The binder covers one face of the bacterial RNA-binding protein Hfq, here from Acidobacteriota. This surface consists mostly of β-strands, with an adjoining loop and a short helix, and it mixes exposed hydrophobic side chains with polar and charged ones. The binder is a nanobody (VHH) of 120 residues, numbered sequentially rather than by an antibody scheme.

Target sequence: MNIQDEFLNNARKDKTILAVFFTNGKKIIGKIKNFDRFTILLELANKQEQLVFKHAISSMTPAKYMKQRQHFPLD

Starting binder sequence: QVQLQESGGGLVQAGGSLRLSCAASGSLSGILAMGWYRQAPGKQRELVAAIVSGIGIVYANSVKGRFTISRDNAANTVYLQMNSLKPEDTAVYYCNVYRLGRGSRIDPYWGQGTQVTVSS

Folding the sequences together gives this model.
């Protein structure tokens, strides 16, 4: 199991609310319900299940860290 | 429980075009995504393009601007228009459907594949 799979497994088990950032700059907030080699299934706040492709994700972080205003402008 | 039938592969010269079709039948409720993957000899299967419920269309970087995915909802058919083909596009192309299964399972379904060969 690589480090990516371990992170995803732990986030799913812990029901971590994640901010998922896409390569196009957009963001989705949700919990991991399941995942496979190519995809992640997220549960959104409205309880809808949203499939996302790992290829389109730039980063993921626990959503509570965003309340700390960790944003830092970069070029 | 989902059957996928691909068509449209073949041999084409570099710079040419092909259009792939995939007709889906069977239990089509709960579709999360429909799309195309490819696998070249000695390489892992990779995403080419997908139409994702709730998100829209996703392309691999290597095919953006050259390939176009589309869907005919009435016919439950997805298409891949491949333009400006290159020898590196040579692969078996697989139609794929992801269906939401019981207990939030992600149920992938795959077609048998269609060969695309691009000669220089």
């Amino acid at each position: 199991m690589n480090i990516q799979d371990e992170f995803l497994n732990n986030a799913r088990k812990d029901k971590t609310i994640l901010a998922v950032f896409f390569t196009n700059g957009k963001k989705i907030i949700g919990k991991i319900k399941n995942f496979d080699r190519f995809t992640i299934l997220l549960e959104l706040a409205n309880k809808q299940e949203q499939l996302v492709f790992k290829h389109a994700i730039s980063s993921m972080t626990p959503a509570k860290y965003m309340k700390q205003r960790q944003h830092f402008p970069l070029d | 429980q989902v059957q996928l039938q691909e068509s449209g592969g073949g041999l084409v010269q570099a710079g040419g075009s092909l259009r792939l079709s995939c007709a889906a039948s069977g239990s089509l409720s709960g579709i999360l995504a429909m799309g195309w993957y490819r696998q070249a000899p000695g390489k892992q299967r990779e995403l080419v393009a997908a139409i994702v419920s709730g998100i829209g269309i996703v392309y691999a970087n290597s095919v953006k601007g050259r390939f176009t995915i589309s869907r005919d909802n009435a016919a439950n058919t997805v298409y891949l228009q491949m333009n400006s083909l290159k020898p590196e596009d040579t692969a078996v192309y697989y139609c794929n459907v992801y269906r939401l299964g019981r207990g939030s399972r992600i149920d992938p379904y795959w077609g048998q594949g269609t060969q695309v060969t691009v000669s220089s």

All structures and effects described here come from computational prediction of the interface, and none is measured.

In the starting model, binder residues Ala33, Tyr37, Leu47, Ala50, Val52 and Tyr98 surround target Phe53. The binder's CDR3 loop lies across target Lys33, Asn34, Leu41, Glu49 and Leu51, while its framework reaches Arg37 and Phe38. Every change is made in the binder, and each variant is built on and compared with the reference, the best design so far.

## Variant 1: S104L

Ser104 in CDR3 rests against target Lys33, hydrogen-bonds to Glu49 and makes a backbone hydrogen bond to Asn34. With leucine here, the binder is predicted to bind much more weakly. The model finds no reliable placement for it. Leucine is larger and has no hydroxyl to offer Glu49, which probably makes it a poor match for this polar spot.

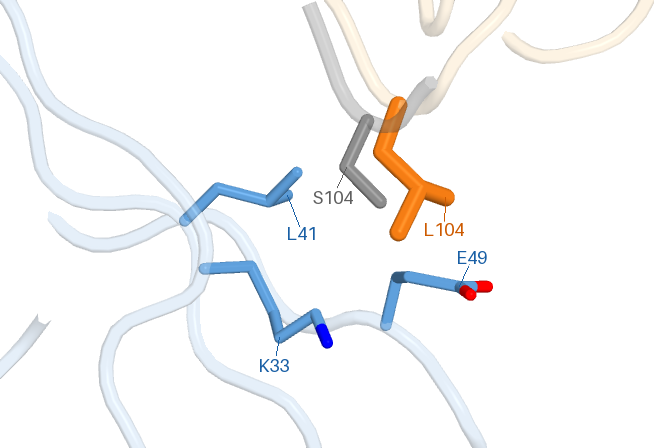
S104L beside target Lys33, Leu41 and Glu49, with the old side chain in gray, the new one in orange and target residues in blue. Only one of the repeated predictions is pictured each time, with dashes for its possible hydrogen bonds; only those that persist from model to model count as bonds in the text.

## Variant 2: S53Q

Ser53 in CDR2 forms a backbone hydrogen bond to target Gln50. Glutamine leaves predicted binding essentially unchanged, and the reference stands. The bond persists, as is reasonable for one that uses the main chain. Elsewhere, binder Arg45 gains a backbone hydrogen bond to target Arg37, without evident benefit.

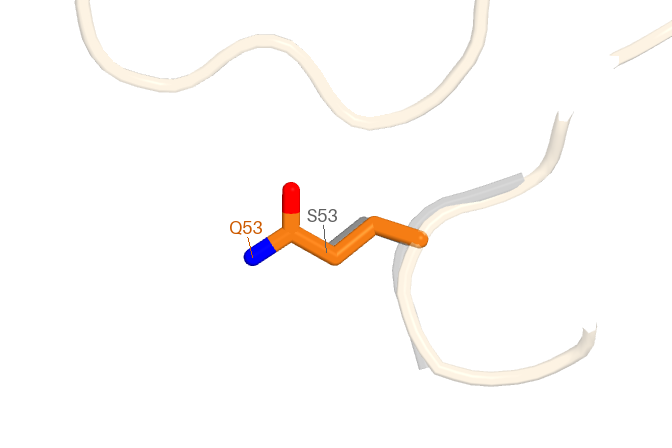
S53Q, with no target residue near enough to draw.

## Variant 3: A50L

Ala50 in CDR2 is one of the residues touching target Phe53. The leucine variant is predicted to bind more weakly and is set aside. Its position on the target is uncertain, but a likely explanation is that alanine leaves room for the aromatic ring and leucine crowds it.

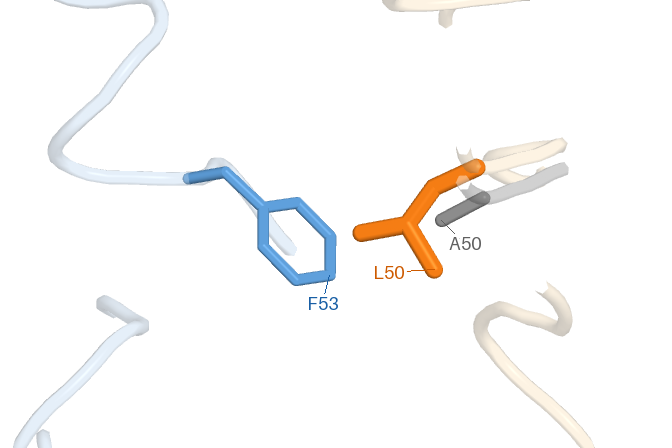
A50L next to target Phe53.

## Variant 4: S53Y

Tyrosine now replaces Ser53, whose backbone bonds to target Gln50. Predicted binding is about the same, so serine stays. The bond again survives, and binder Ile55 picks up a contact with target Val52. Tolerance of both glutamine and tyrosine suggests that this side chain contributes little.

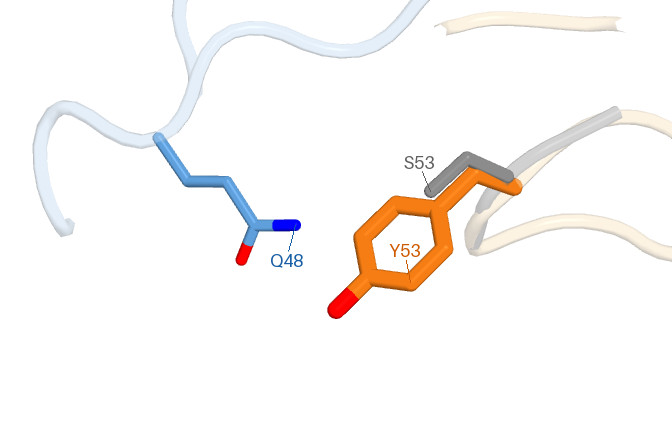
S53Y near target Gln48.

## Variant 5: I106K

Ile106 in CDR3 lies against target Asn34, Phe35, Leu41 and Leu51. Lysine makes no appreciable difference to predicted binding and is not retained. It keeps those contacts and adds a salt bridge to Asp36 and hydrogen bonds to Asn34 and Thr39. Binder Arg45 bonds to target Arg37, and binder Tyr98 bonds to Asp36 while losing Phe53. Lysine's hydrocarbon stem plausibly stands in for isoleucine, while the cost of taking its charge out of water may offset the new bonds.

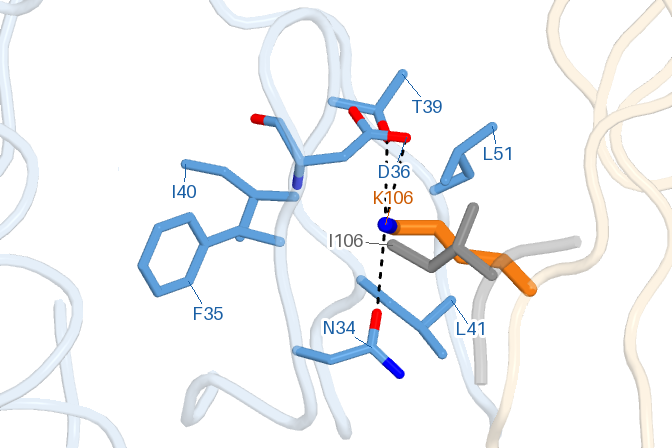
I106K among target Asn34, Phe35, Asp36, Thr39, Leu41 and Leu51.

## Variant 6: I55V and S104L

Ile55 in CDR2, which touches target Gln50, is shortened to valine, and leucine again replaces Ser104 beside target Lys33, Asn34 and Glu49. The pair is predicted to bind far more weakly and is dropped. No dependable complex emerges. S104L alone has a similar effect, so the contribution of I55V cannot be judged.

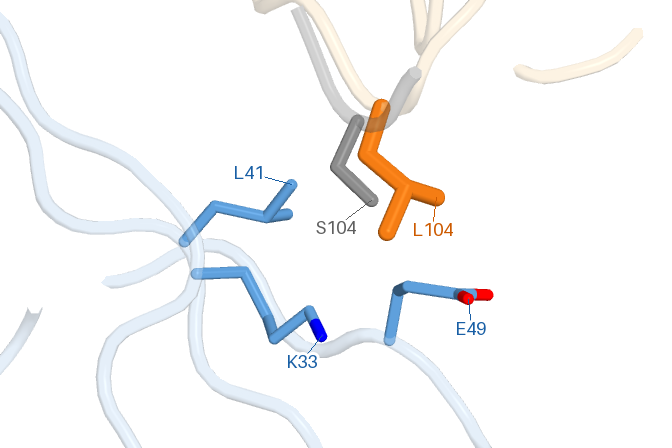
S104L with target Lys33, Leu41 and Glu49.

## Variant 7: R99Q

Arg99 in CDR3 has no persistent contact with the target. With glutamine, the binder is predicted to bind more tightly, and this variant becomes the reference. Gln99 also stays clear of the target, but neighboring Tyr98 now touches and hydrogen-bonds to target Asp36, and binder Arg45 makes its backbone bond to Arg37. Those bonds also appear in variant 5 without a gain, so they do not fully explain the result. An indirect effect on loop shape or charge is possible.

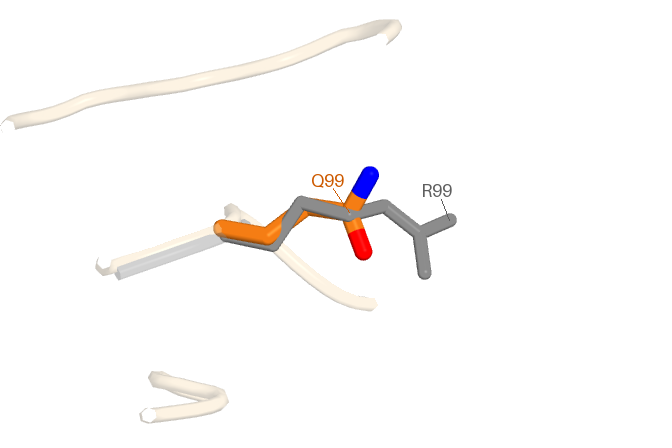
R99Q, with no target residue within drawing range.

## Variant 8: I106L

Leucine replaces its isomer Ile106, which contacts target Asn34, Phe35, Leu41 and Leu51. The prediction is for tighter binding, and I106L joins R99Q in the reference. In this model Leu106 touches only Leu41 and Leu51, so added contacts do not account for the gain. Leucine branches farther from the backbone and may fit this hydrophobic patch more comfortably.

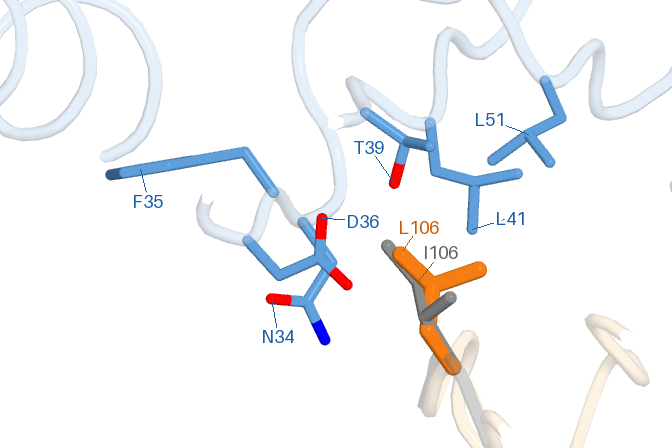
I106L among target Asn34, Phe35, Asp36, Thr39, Leu41 and Leu51.

## Variant 9: V52Y

Binder Val52 in CDR2 sits against target Phe53. Tyrosine here is predicted to weaken binding sharply, so valine remains. The variant has no well-defined binding position. Aromatic rings can stack favorably, but there is probably too little space for another beside Phe53.

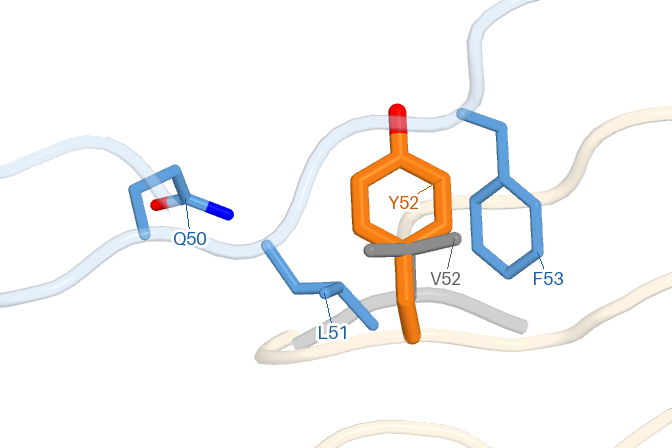
V52Y beside target Gln50, Leu51 and Phe53.

## Variant 10: S104N

Asparagine, another polar residue, replaces Ser104 at its contacts with target Lys33, Asn34 and Glu49. This variant is predicted to bind much more weakly and is discarded. Asn104 keeps the Lys33 contact and the backbone bond to Asn34 but loses the hydrogen bond to Glu49. Together with the leucine result, this suggests that polarity is not enough and that the site needs serine's small size and well-placed hydroxyl.

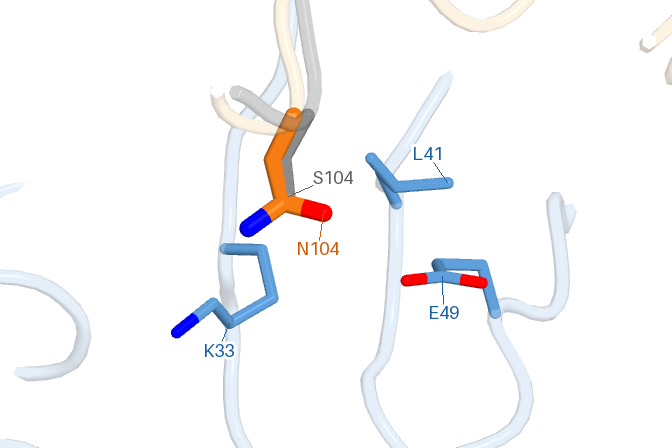
S104N near target Lys33, Leu41 and Glu49.

## Variant 11: Y98K

Tyr98 in CDR3 hydrogen-bonds to target Asp36 and lies against Asp36, Thr39 and Leu51. Predicted binding holds level with lysine, and the reference keeps tyrosine. Lys98 forms a salt bridge to Asp36 and still touches Thr39 and Leu51, although binder Trp110 loses contact with target Phe38. Both side chains offer a nonpolar body and a tip that can pair with aspartate, which may explain their equivalence.

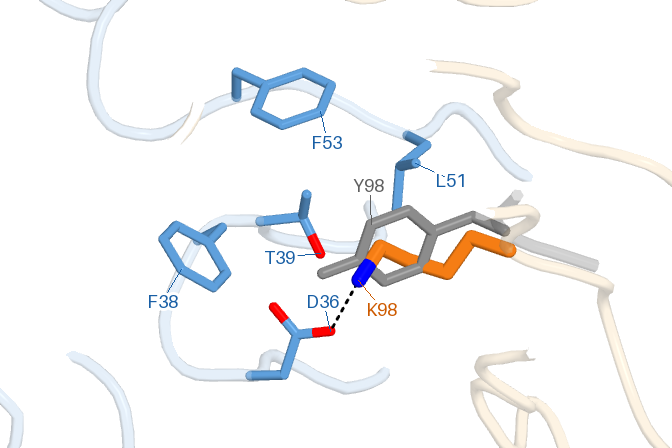
Y98K with target Asp36, Phe38, Thr39, Leu51 and Phe53.

## Variant 12: D107E

Asp107 in CDR3 makes no lasting contact with the target. The glutamate variant is predicted to bind about as tightly as the reference and is not carried forward. Glu107 likewise stays off the target, while binder Leu106 trades its contact with Leu51 for one with Asp36. Preserving the charge at a position outside the interface probably disturbs little.

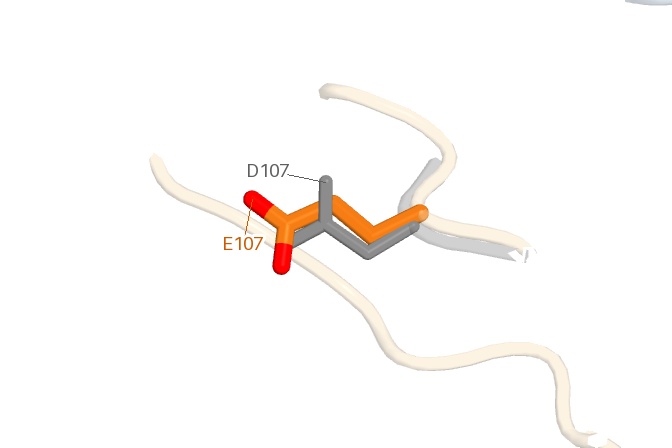
D107E, with no target residue close enough to show.

## Variant 13: V52N

Binder Val52, in contact with target Phe53, becomes the similarly sized but polar asparagine. Weaker binding is predicted, and valine is kept. Asn52 still touches Phe53 and adds a hydrogen bond to the backbone of target Leu51, while binder Ile55 reaches target Val52. The new bond probably fails to repay the cost of burying an amide against an aromatic ring. With the tyrosine result, this points to a compact, nonpolar side chain here.

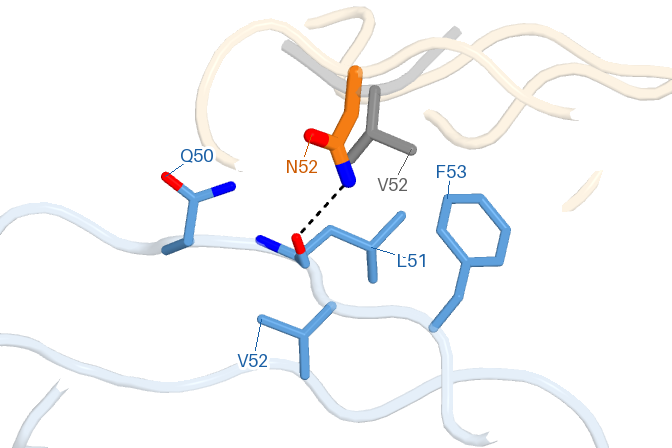
V52N with target Gln50, Leu51, Val52 and Phe53.

## Variant 14: L32Y and A33W

In CDR1, Leu32 touches target Leu51 and Ala33 touches Phe53, and both become aromatic residues. The variant is predicted to bind far more weakly, leaving the reference in place. The model cannot dock it with confidence. Excess bulk over the hydrophobic patch is a likely cause, though the effects of the two changes cannot be separated.

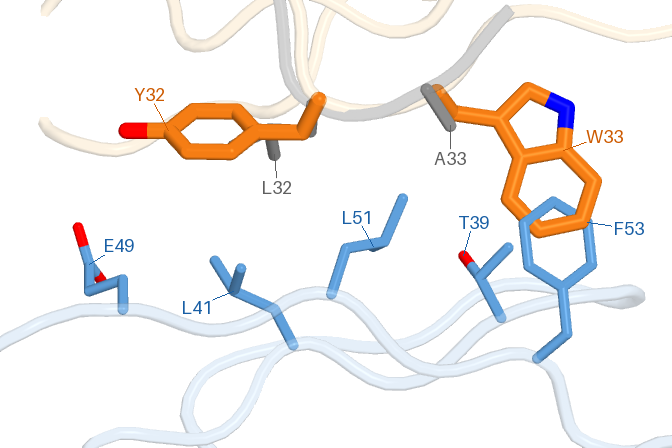
L32Y and A33W, overlaid on the reference pose, with target Thr39, Leu41, Glu49, Leu51 and Phe53.

## Variant 15: G30N and I55L

Gly30 in CDR1, which has no regular target contact, becomes asparagine, and Ile55 in CDR2, which touches target Gln50, becomes leucine. Together they are predicted to bind more tightly, and both enter the reference. Asn30 remains off the target, whereas Leu55 keeps Gln50 and also reaches target Ile28 and Val52. This wider hydrophobic contact is a plausible reason, but neither change is tested alone, so the gain belongs to the pair.

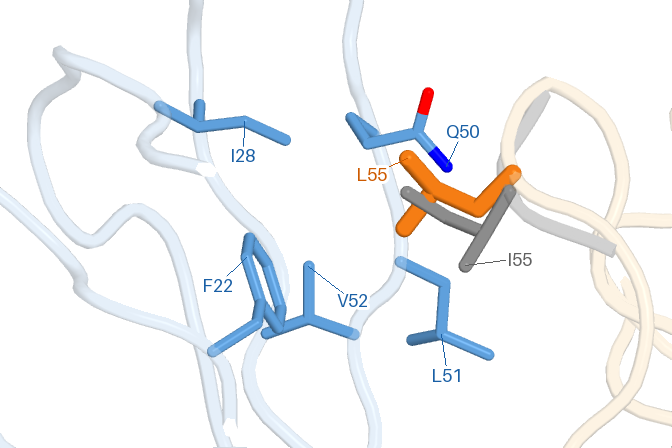
I55L among target Phe22, Ile28, Gln50, Leu51 and Val52.

## Variant 16: A33W and S104R

Tryptophan replaces Ala33 beside target Phe53, and arginine replaces Ser104 beside target Lys33, Asn34 and Glu49. Predicted binding is much weaker, and neither change is adopted. No reliable structure of the complex results. Arginine could in principle pair with Glu49, but it is long and would also approach the positively charged Lys33, while tryptophan may crowd Phe53. Either or both could be responsible.

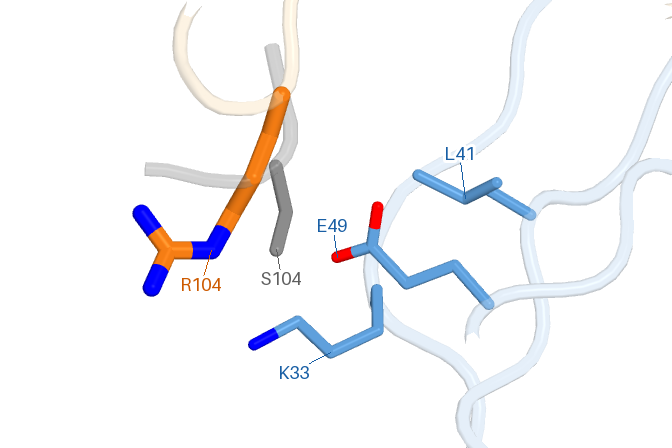
S104R beside target Lys33, Leu41 and Glu49.

## Variant 17: Y98W

Tryptophan replaces Tyr98, which hydrogen-bonds to target Asp36 and touches Thr39 and Leu51. The binder is predicted to bind much more weakly, so tyrosine stays. Its placement becomes uncertain. Since flexible lysine is tolerated here, the likely problem is a broad, rigid ring system that fits poorly and cannot present a donor to Asp36 in the same way.

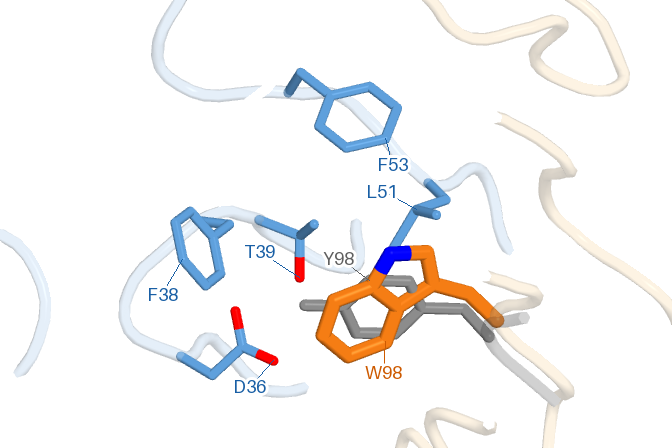
Y98W with target Asp36, Phe38, Thr39, Leu51 and Phe53.

## The final design

The best design is variant 15, which carries G30N, I55L, R99Q and I106L. It is predicted to bind far more tightly than the starting binder, and its interface is modelled with confidence. In this model Leu106 touches target Asn34 and Phe35 as well as Leu41 and Leu51, and binder Val58 and Tyr59 meet the target helix at Ala56 and His55, respectively.

Final binder sequence: QVQLQESGGGLVQAGGSLRLSCAASGSLSNILAMGWYRQAPGKQRELVAAIVSGLGIVYANSVKGRFTISRDNAANTVYLQMNSLKPEDTAVYYCNVYQLGRGSRLDPYWGQGTQVTVSS

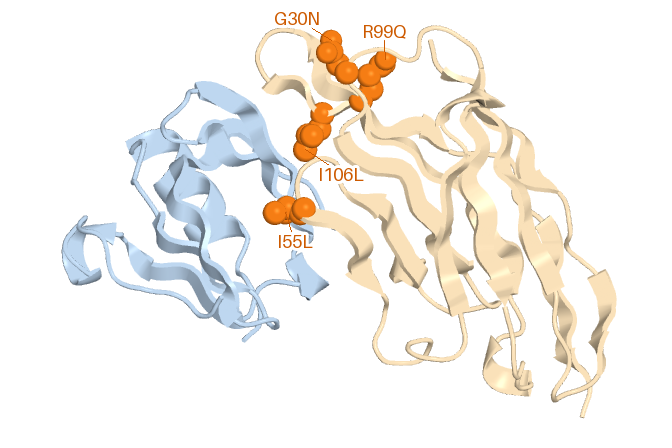
The final complex, with the target in pale blue, the binder in pale orange and side chains that differ from the start as orange spheres.

## What the target asks of a binder

The predictions favor compact, nonpolar side chains around target Phe53, as supplied by binder Ala33, Ala50 and Val52. They favor leucine at binder position 106, over target Leu41 and Leu51. Leucine also appears to suit position 55, against target Ile28 and Val52, although it is assessed only alongside Asn30.

At the polar sites, the predictions favor serine at position 104, bonded to target Glu49, and a side chain at 98 that can reach Asp36, either tyrosine or lysine. Position 53 binds through its backbone and accepts varied side chains. Positions off the interface can still matter, as the preference for glutamine over arginine at 99 shows.

The changes to avoid are added bulk near target Phe53, a polar residue at binder position 52, tryptophan at 98 and replacement of Ser104. Extra hydrogen bonds or salt bridges do not by themselves improve predicted binding on this surface, where the fit of each side chain appears to count for more.